Side-chain replacements in a minibinder against an SCP2 domain-containing protein

The target is an SCP2 domain-containing protein from Bacillota.

Target sequence: MAIKDELQQLANIMESSPEPISTLNAVYQFNVKDDCAYQVSFQEGVVEVAEGVVVPPDCTLILNENNLRKLLNDELNATMAFMTGSLKVEGKMGLALKLQEILKKYTR

Starting binder: SLEARKEKMIKRVEKAMKKVKKAIEKEIKNEEDKAELREALASLKEVLELFKKVDDEKAVNIFEKNAKKLVKLVLKEQEELKAKQ

Modelled complex:
């Protein structure tokens, strides 16, 4: 399954049960190694997925495809990945922490 | 020495954790902001455990670089949250 499709599936799940994201207003960017960037925008309970850089992001996560899939399924040890350099975070660190919390609510 | 470098970083992370704990307990009022800092504190605690276990110089080099970055980002976030209220 393509990364965009996986992101869109998650976005649809979040929109169907939007309480955990209802107060989140931010643009996340995923720079996927050897692939394009993807943006996921949260605004007023709406979740939009885009390929490429369409707006300035608030938080950018840089990782390979395998680690992105693990992250989205709450299977990535984000602290270990950050410490080893396999996950890099740019922008607002609070948004990265918030994303991790949110993903736990939708995947468990 | 490798152990001296690890000890220096452990103390630096512990100092950051102390600041974050103080912010959670005494300075931040918003519960969502406290929850964010609790997640940051959990990450810093995991960093301490990683340093205690690592004994390879290449791994210590990477951990040292990234732990400094994490500490900087966490402390910056804490200050921004305090300034916001």
């Amino acid at each position: 399954m393509a990364i965009k499709d996986e992101l869109q599936q998650l976005a649809n799940i979040m929109e169907s049960s939007p309480e955990p994201i209802s107060t989140l207003n931010a643009v996340y960017q995923f720079n996927v190694k050897d692939d394009c960037a993807y943006q996921v925008s949260f605004q007023e309970g709406v979740v939009e997925v885009a390929e490429g850089v369409v707006v300035p992001p608030d938080c950018t996560l840089i990782l390979n495809e395998n680690n992105l899939r693990k992250l989205l399924n709450d299977e990535l040890n984000a602290t270990m990945a950050f410490m080893t350099g396999s996950l890099k975070v740019e922008g607002k660190m609070g948004l990265a922490l918030k994303l991790q919390e949110i993903l736990k609510k939708y995947t468990r | 020495s490798l152990e001296a470098r690890k000890e220096k970083m452990i103390k630096r992370v512990e100092k950051a954790m102390k600041k974050v704990k103080k912010a959670i307990e005494k300075e931040i009022k918003n519960e969502e902001d406290k929850a964010e800092l609790r997640e940051a504190l959990a990450s810093l605690k995991e960093v301490l455990e990683l340093f205690k276990k690592v004994d390879d110089e290449k791994a210590v080099n990477i951990f040292e670089k990234n732990a400094k970055k994490l500490v900087k980002l966490v402390l910056k976030e804490q200050e921004e949250l305090k300034a916001k209220q």

All structures and binding effects described here are computed, not measured.

The first design carries K69F, in binder helix 3, where the lysine rests against target F82. According to the prediction, K69F makes the binder worse at holding the target, so the starting binder remains the current lead. The phenylalanine still meets F82, but binder F51 and I62 lose contact with target M83 and T84, respectively. The rigid ring may shift how the binder sits.

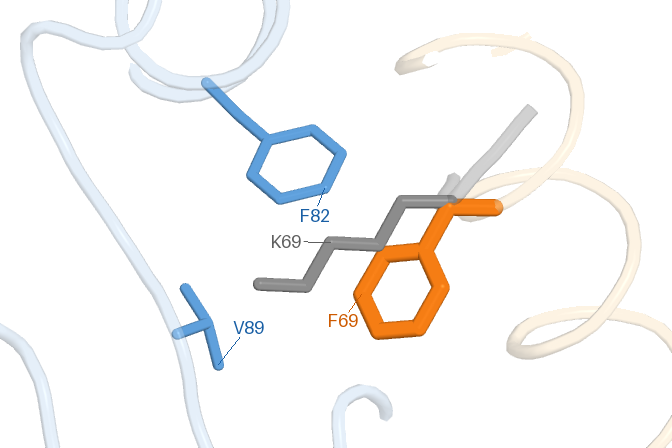
K69F with target F82 and V89, showing the old side chain in gray, the new one in orange and target residues in blue. Dashes in these pictures mark polar contacts in a single prediction; the discussion ignores those that don't recur across predictions.

A67Y replaces a helix 3 alanine that lies against target M83. In silico, it should lower affinity sharply, and it is dropped. The model finds no reliable placement for this binder, so there are no new contacts to read. A tyrosine probably needs more room than this spot offers.

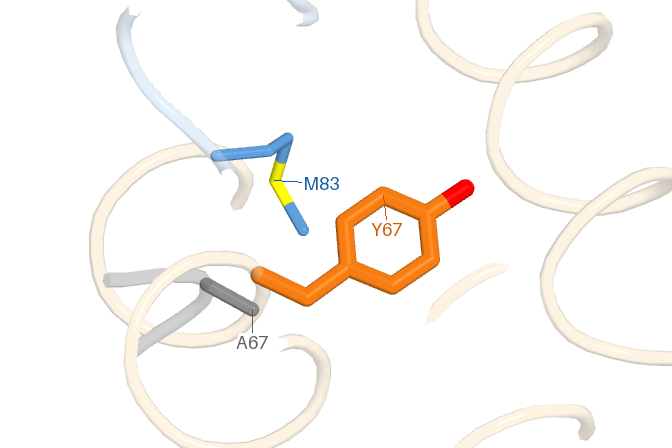
A67Y beside target M83.

E46K reverses the charge of a helix 2 glutamate that hydrogen-bonds to target N77 and touches T79. This variant is predicted to bind far less avidly than the current lead, which stands. The modelled complex is too uncertain for contacts to explain why, although a positive charge may be unwelcome here.

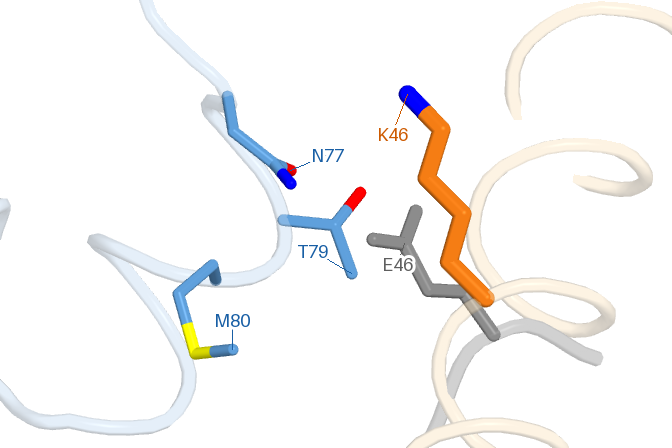
E46K with target N77, T79 and M80.

E39R reverses another helix 2 charge, at a glutamate that only grazes target Q100 and K104. If we introduce E39R, we can expect much tighter binding, and this design becomes the current lead. The arginine lies along target L97 and K98 and forms a salt bridge with E101. Binder S43 also gains contact with target L97 and binder L70 with M93, while binder L73 moves from M93 to F82. Arginine offers both a long stem for packing and a positive tip, which apparently outweigh the nearby like charge of K98.

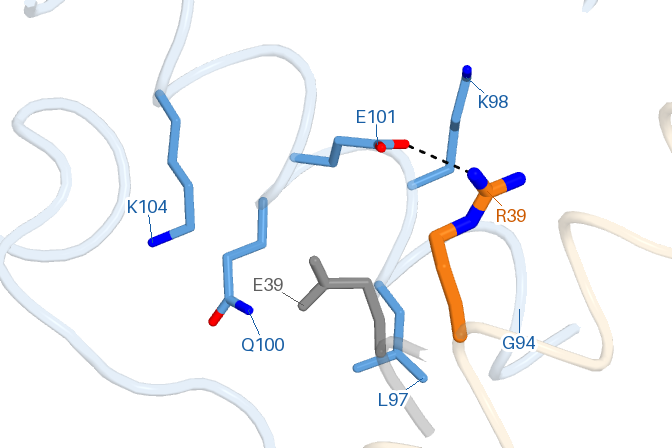
E39R with target L97, K98, Q100, E101 and K104.

K69Q alters the binder lysine that leans on target F82. It is computed to be neutral for binding and is not kept. Glutamine touches F82 too, suggesting that a flexible chain serves here with or without a charge, whereas the phenylalanine ring fits less well.

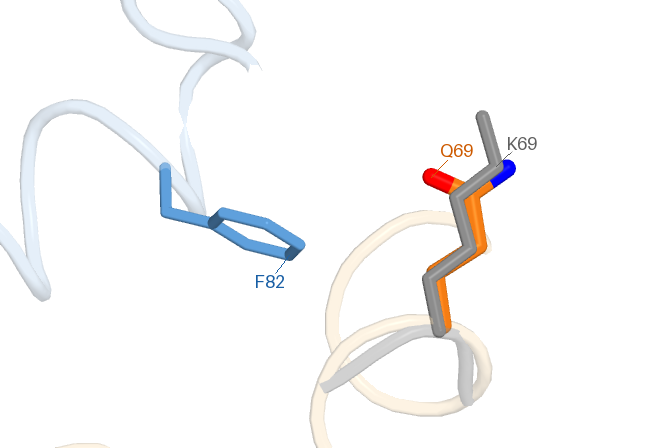
K69Q beside target F82.

E36T shortens a helix 2 glutamate that, in the current lead, only brushes target G94 and L95. The expectation is that E36T strengthens binding, and it joins E39R in the current lead. The threonine itself hardly reaches G94. Elsewhere, binder R39 packs against target E101, binder L73 regains M93, and binder E77 hydrogen-bonds to the M93 backbone, while binder S43 loses its packing against T79. The benefit therefore seems indirect, with a smaller, uncharged residue perhaps letting its neighbors settle.

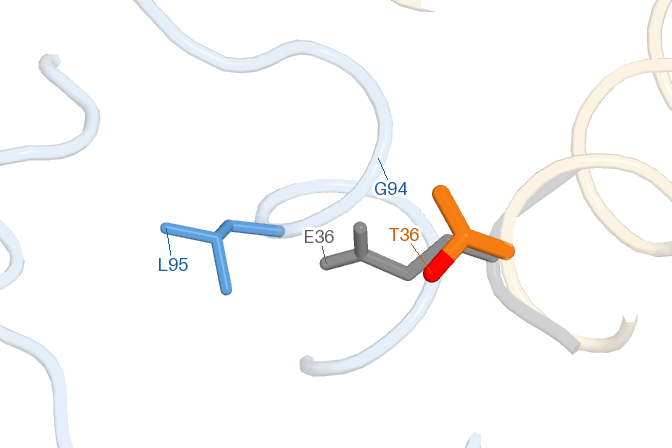
E36T with target G94 and L95.

E77S shortens a helix 3 glutamate that touches target K92 and hydrogen-bonds to the backbone of M93 and G94. According to the prediction, the binder becomes far worse at holding the target, so E77 stays. Serine only skims G94, and binder R39 and S43 lose contact with target K98 and L97, respectively. A carboxylate is a good partner for exposed backbone NH groups, and serine is probably too short to take its place.

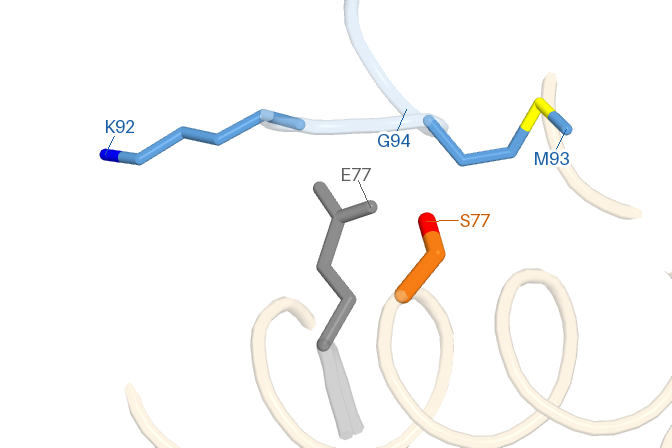
E77S with target K92, M93 and G94.

I62V trims a helix 3 isoleucine that sits against target T84. In silico, this should leave affinity essentially unaltered, and the current lead keeps I62. Valine preserves the contact, so the extra carbon of isoleucine appears to add little.

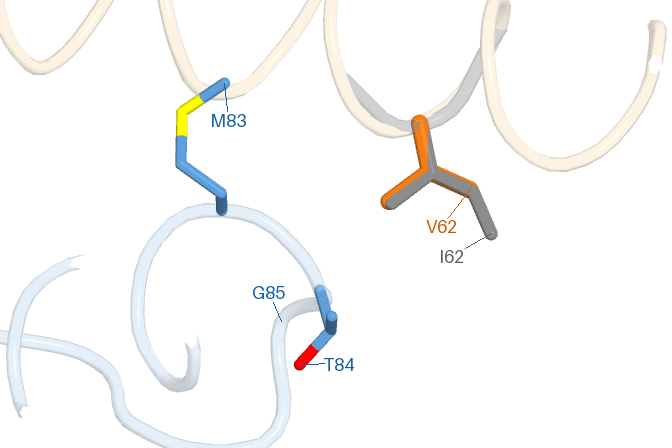
I62V with target M83, T84 and G85.

A40L enlarges a helix 2 alanine that scarcely reaches target L97. The model suggests that this variant binds more avidly than the current lead, and E36T+E39R+A40L takes over. Leucine packs against target M93 and G94, although binder R39 gives up its packing against E101. Glycine has no side chain, so the leucine plausibly fills space over G94 while meeting the nonpolar methionine.

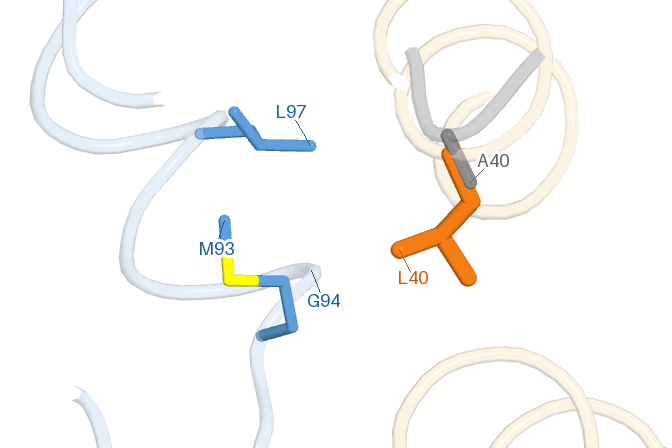
A40L with target M93, G94 and L97.

A67L makes the same replacement in helix 3, at the alanine facing target M83. If we introduce it, the predicted result is looser binding, so A67 stays. Leucine still touches M83, but binder L50 and F51 no longer do. Together with the tyrosine result, this suggests that bulk at position 67 crowds the pocket that receives the methionine.

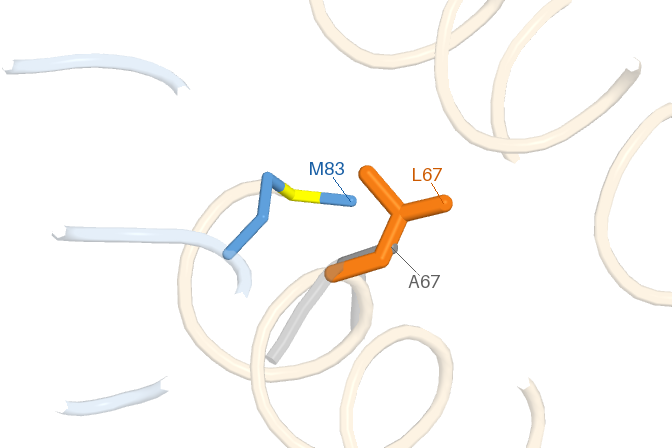
A67L beside target M83.

L40I moves the branch point of the binder leucine that covers target M93 and G94. It is predicted to be neutral for binding, and L40 is retained. Isoleucine packs against G94 alone, while binder V74 picks up M93 and binder L73 trades target F82 for V89. These rearrangements may roughly cancel out.

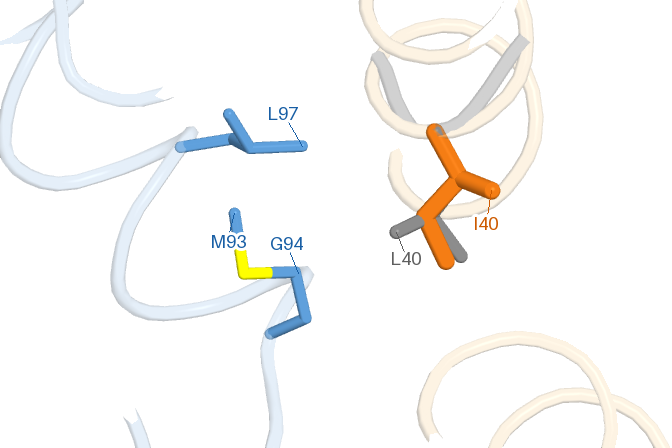
L40I with target M93, G94 and L97.

S43Y replaces a helix 2 serine that hydrogen-bonds to target T79 and touches L97. The model's estimate is that S43Y weakens binding, and it is set aside. Tyrosine contacts target T79, M93 and L97, but the serine's hydrogen bond is gone. Binder E32 also loses a salt bridge to target K98, binder E46 its hydrogen bond to N77, and binder F51 its contact with M83. The ring may wedge the surfaces apart even as it makes contacts of its own.

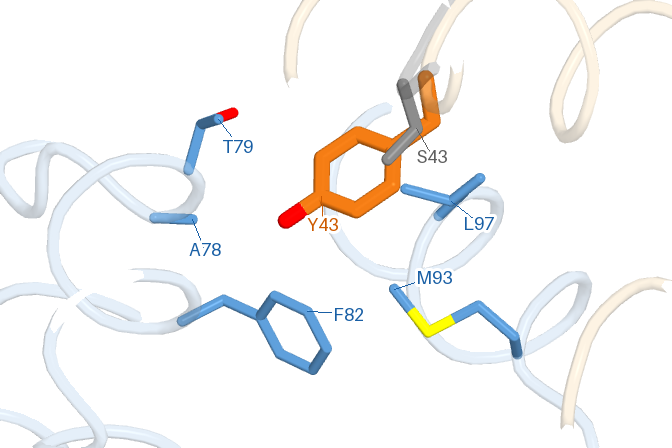
S43Y with target T79, F82, M93 and L97.

S43A removes the hydroxyl from that same serine, the partner of target T79 and L97. According to the prediction, the binder is no better or worse at holding the target, and S43 stays. Alanine simply packs against T79. The hydrogen bond thus looks dispensable, which points to size as the trouble with tyrosine.

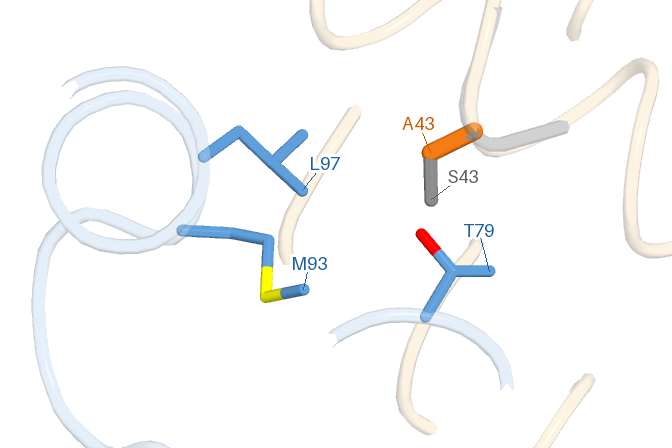
S43A with target T79, M93 and L97.

V47A shrinks a helix 2 valine that contacts target M83. In silico, affinity should stay much the same, and the current lead is unchanged. Alanine still reaches M83, although binder L50 no longer does. The salt bridge from binder E32 to target K98 and the hydrogen bond from binder E46 to target T79 also disappear, so none of these seems essential.

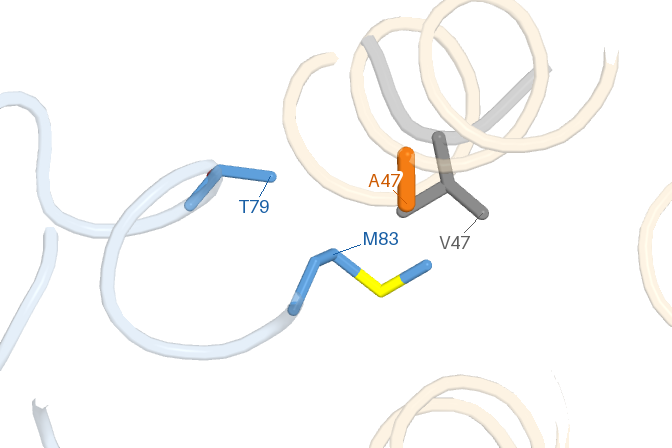
V47A with target T79 and M83.

E46I puts a nonpolar residue in place of the binder glutamate that now hydrogen-bonds to target N77 and T79 and packs against the latter. The variant is expected to bind about as well as the current lead and is not carried forward. Isoleucine lies against target T79 and M80, so nonpolar packing may make up for the lost hydrogen bonds.

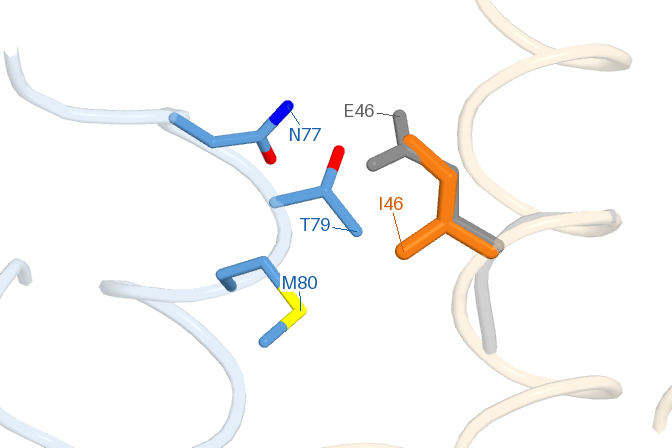
E46I with target N77, T79 and M80.

E46L places leucine at the same binder position, where glutamate bonds to target N77 and T79. If we introduce it, we can expect steady binding, and E46 remains. Leucine, like isoleucine, meets target T79 and M80. Since both manage without the hydrogen bonds, the large predicted penalty for lysine more likely stems from its positive charge.

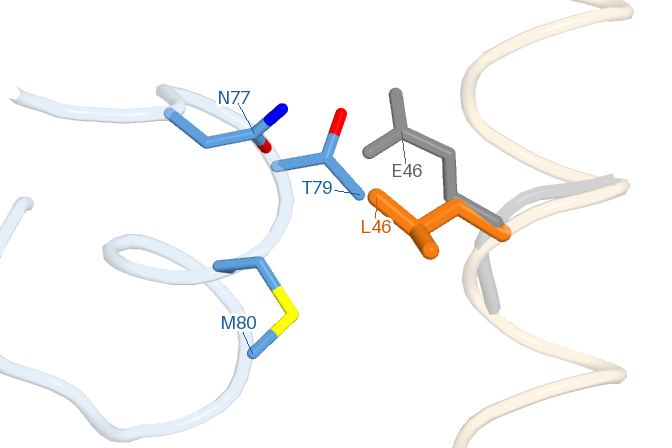
E46L with target N77, T79 and M80.

I62K puts a charge on the helix 3 position where isoleucine touches target T84. It is modelled as neutral for binding and is not adopted. Lysine keeps that contact and adds a hydrogen bond to the T84 backbone, while binder F63 loses touch with T84. The gain and the loss may offset each other.

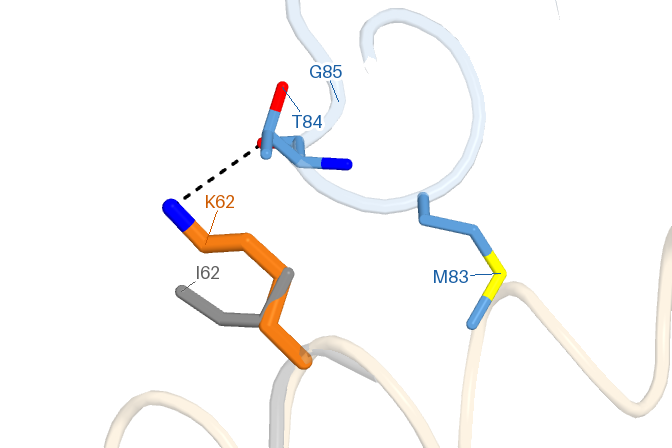
I62K with target M83, T84 and G85.

The best design overall is E36T+E39R+A40L, which has a confidently modelled interface and is predicted to bind far better than the starting binder.

Final binder: SLEARKEKMIKRVEKAMKKVKKAIEKEIKNEEDKATLRRLLASLKEVLELFKKVDDEKAVNIFEKNAKKLVKLVLKEQEELKAKQ

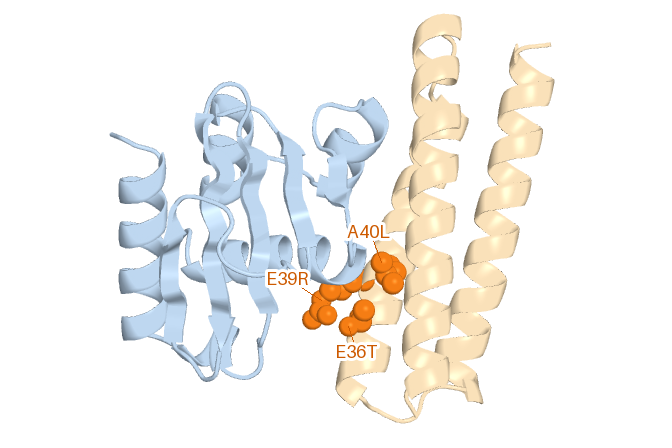
The final complex, with the target in pale blue, the binder in pale orange and the side chains of E36T+E39R+A40L as orange spheres.

Against this target, the predictions favor a largely nonpolar pocket around target M83, lined by binder V47, L50, F51, F63 and A67. Beside it, binder N66 hydrogen-bonds to the target backbone, and binder K69, L70 and L73 cover target F82. Of these positions, only 47, 67 and 69 are varied here, so the roles of the others rest on modelled contacts alone. Along target K92 to E101, the predictions favor a binder with glutamate at 77 to reach the backbone, arginine at 39 to pair with E101, leucine or isoleucine at 40 over G94, and threonine rather than glutamate at 36.

Other binder positions allow some choice: serine or alanine at 43, glutamate, isoleucine or leucine at 46, valine or alanine at 47, isoleucine, valine or lysine at 62, and lysine or glutamine at 69. The predictions argue against bulky side chains at 43 and 67, phenylalanine at 69, lysine at 46 and shortening 77 to serine.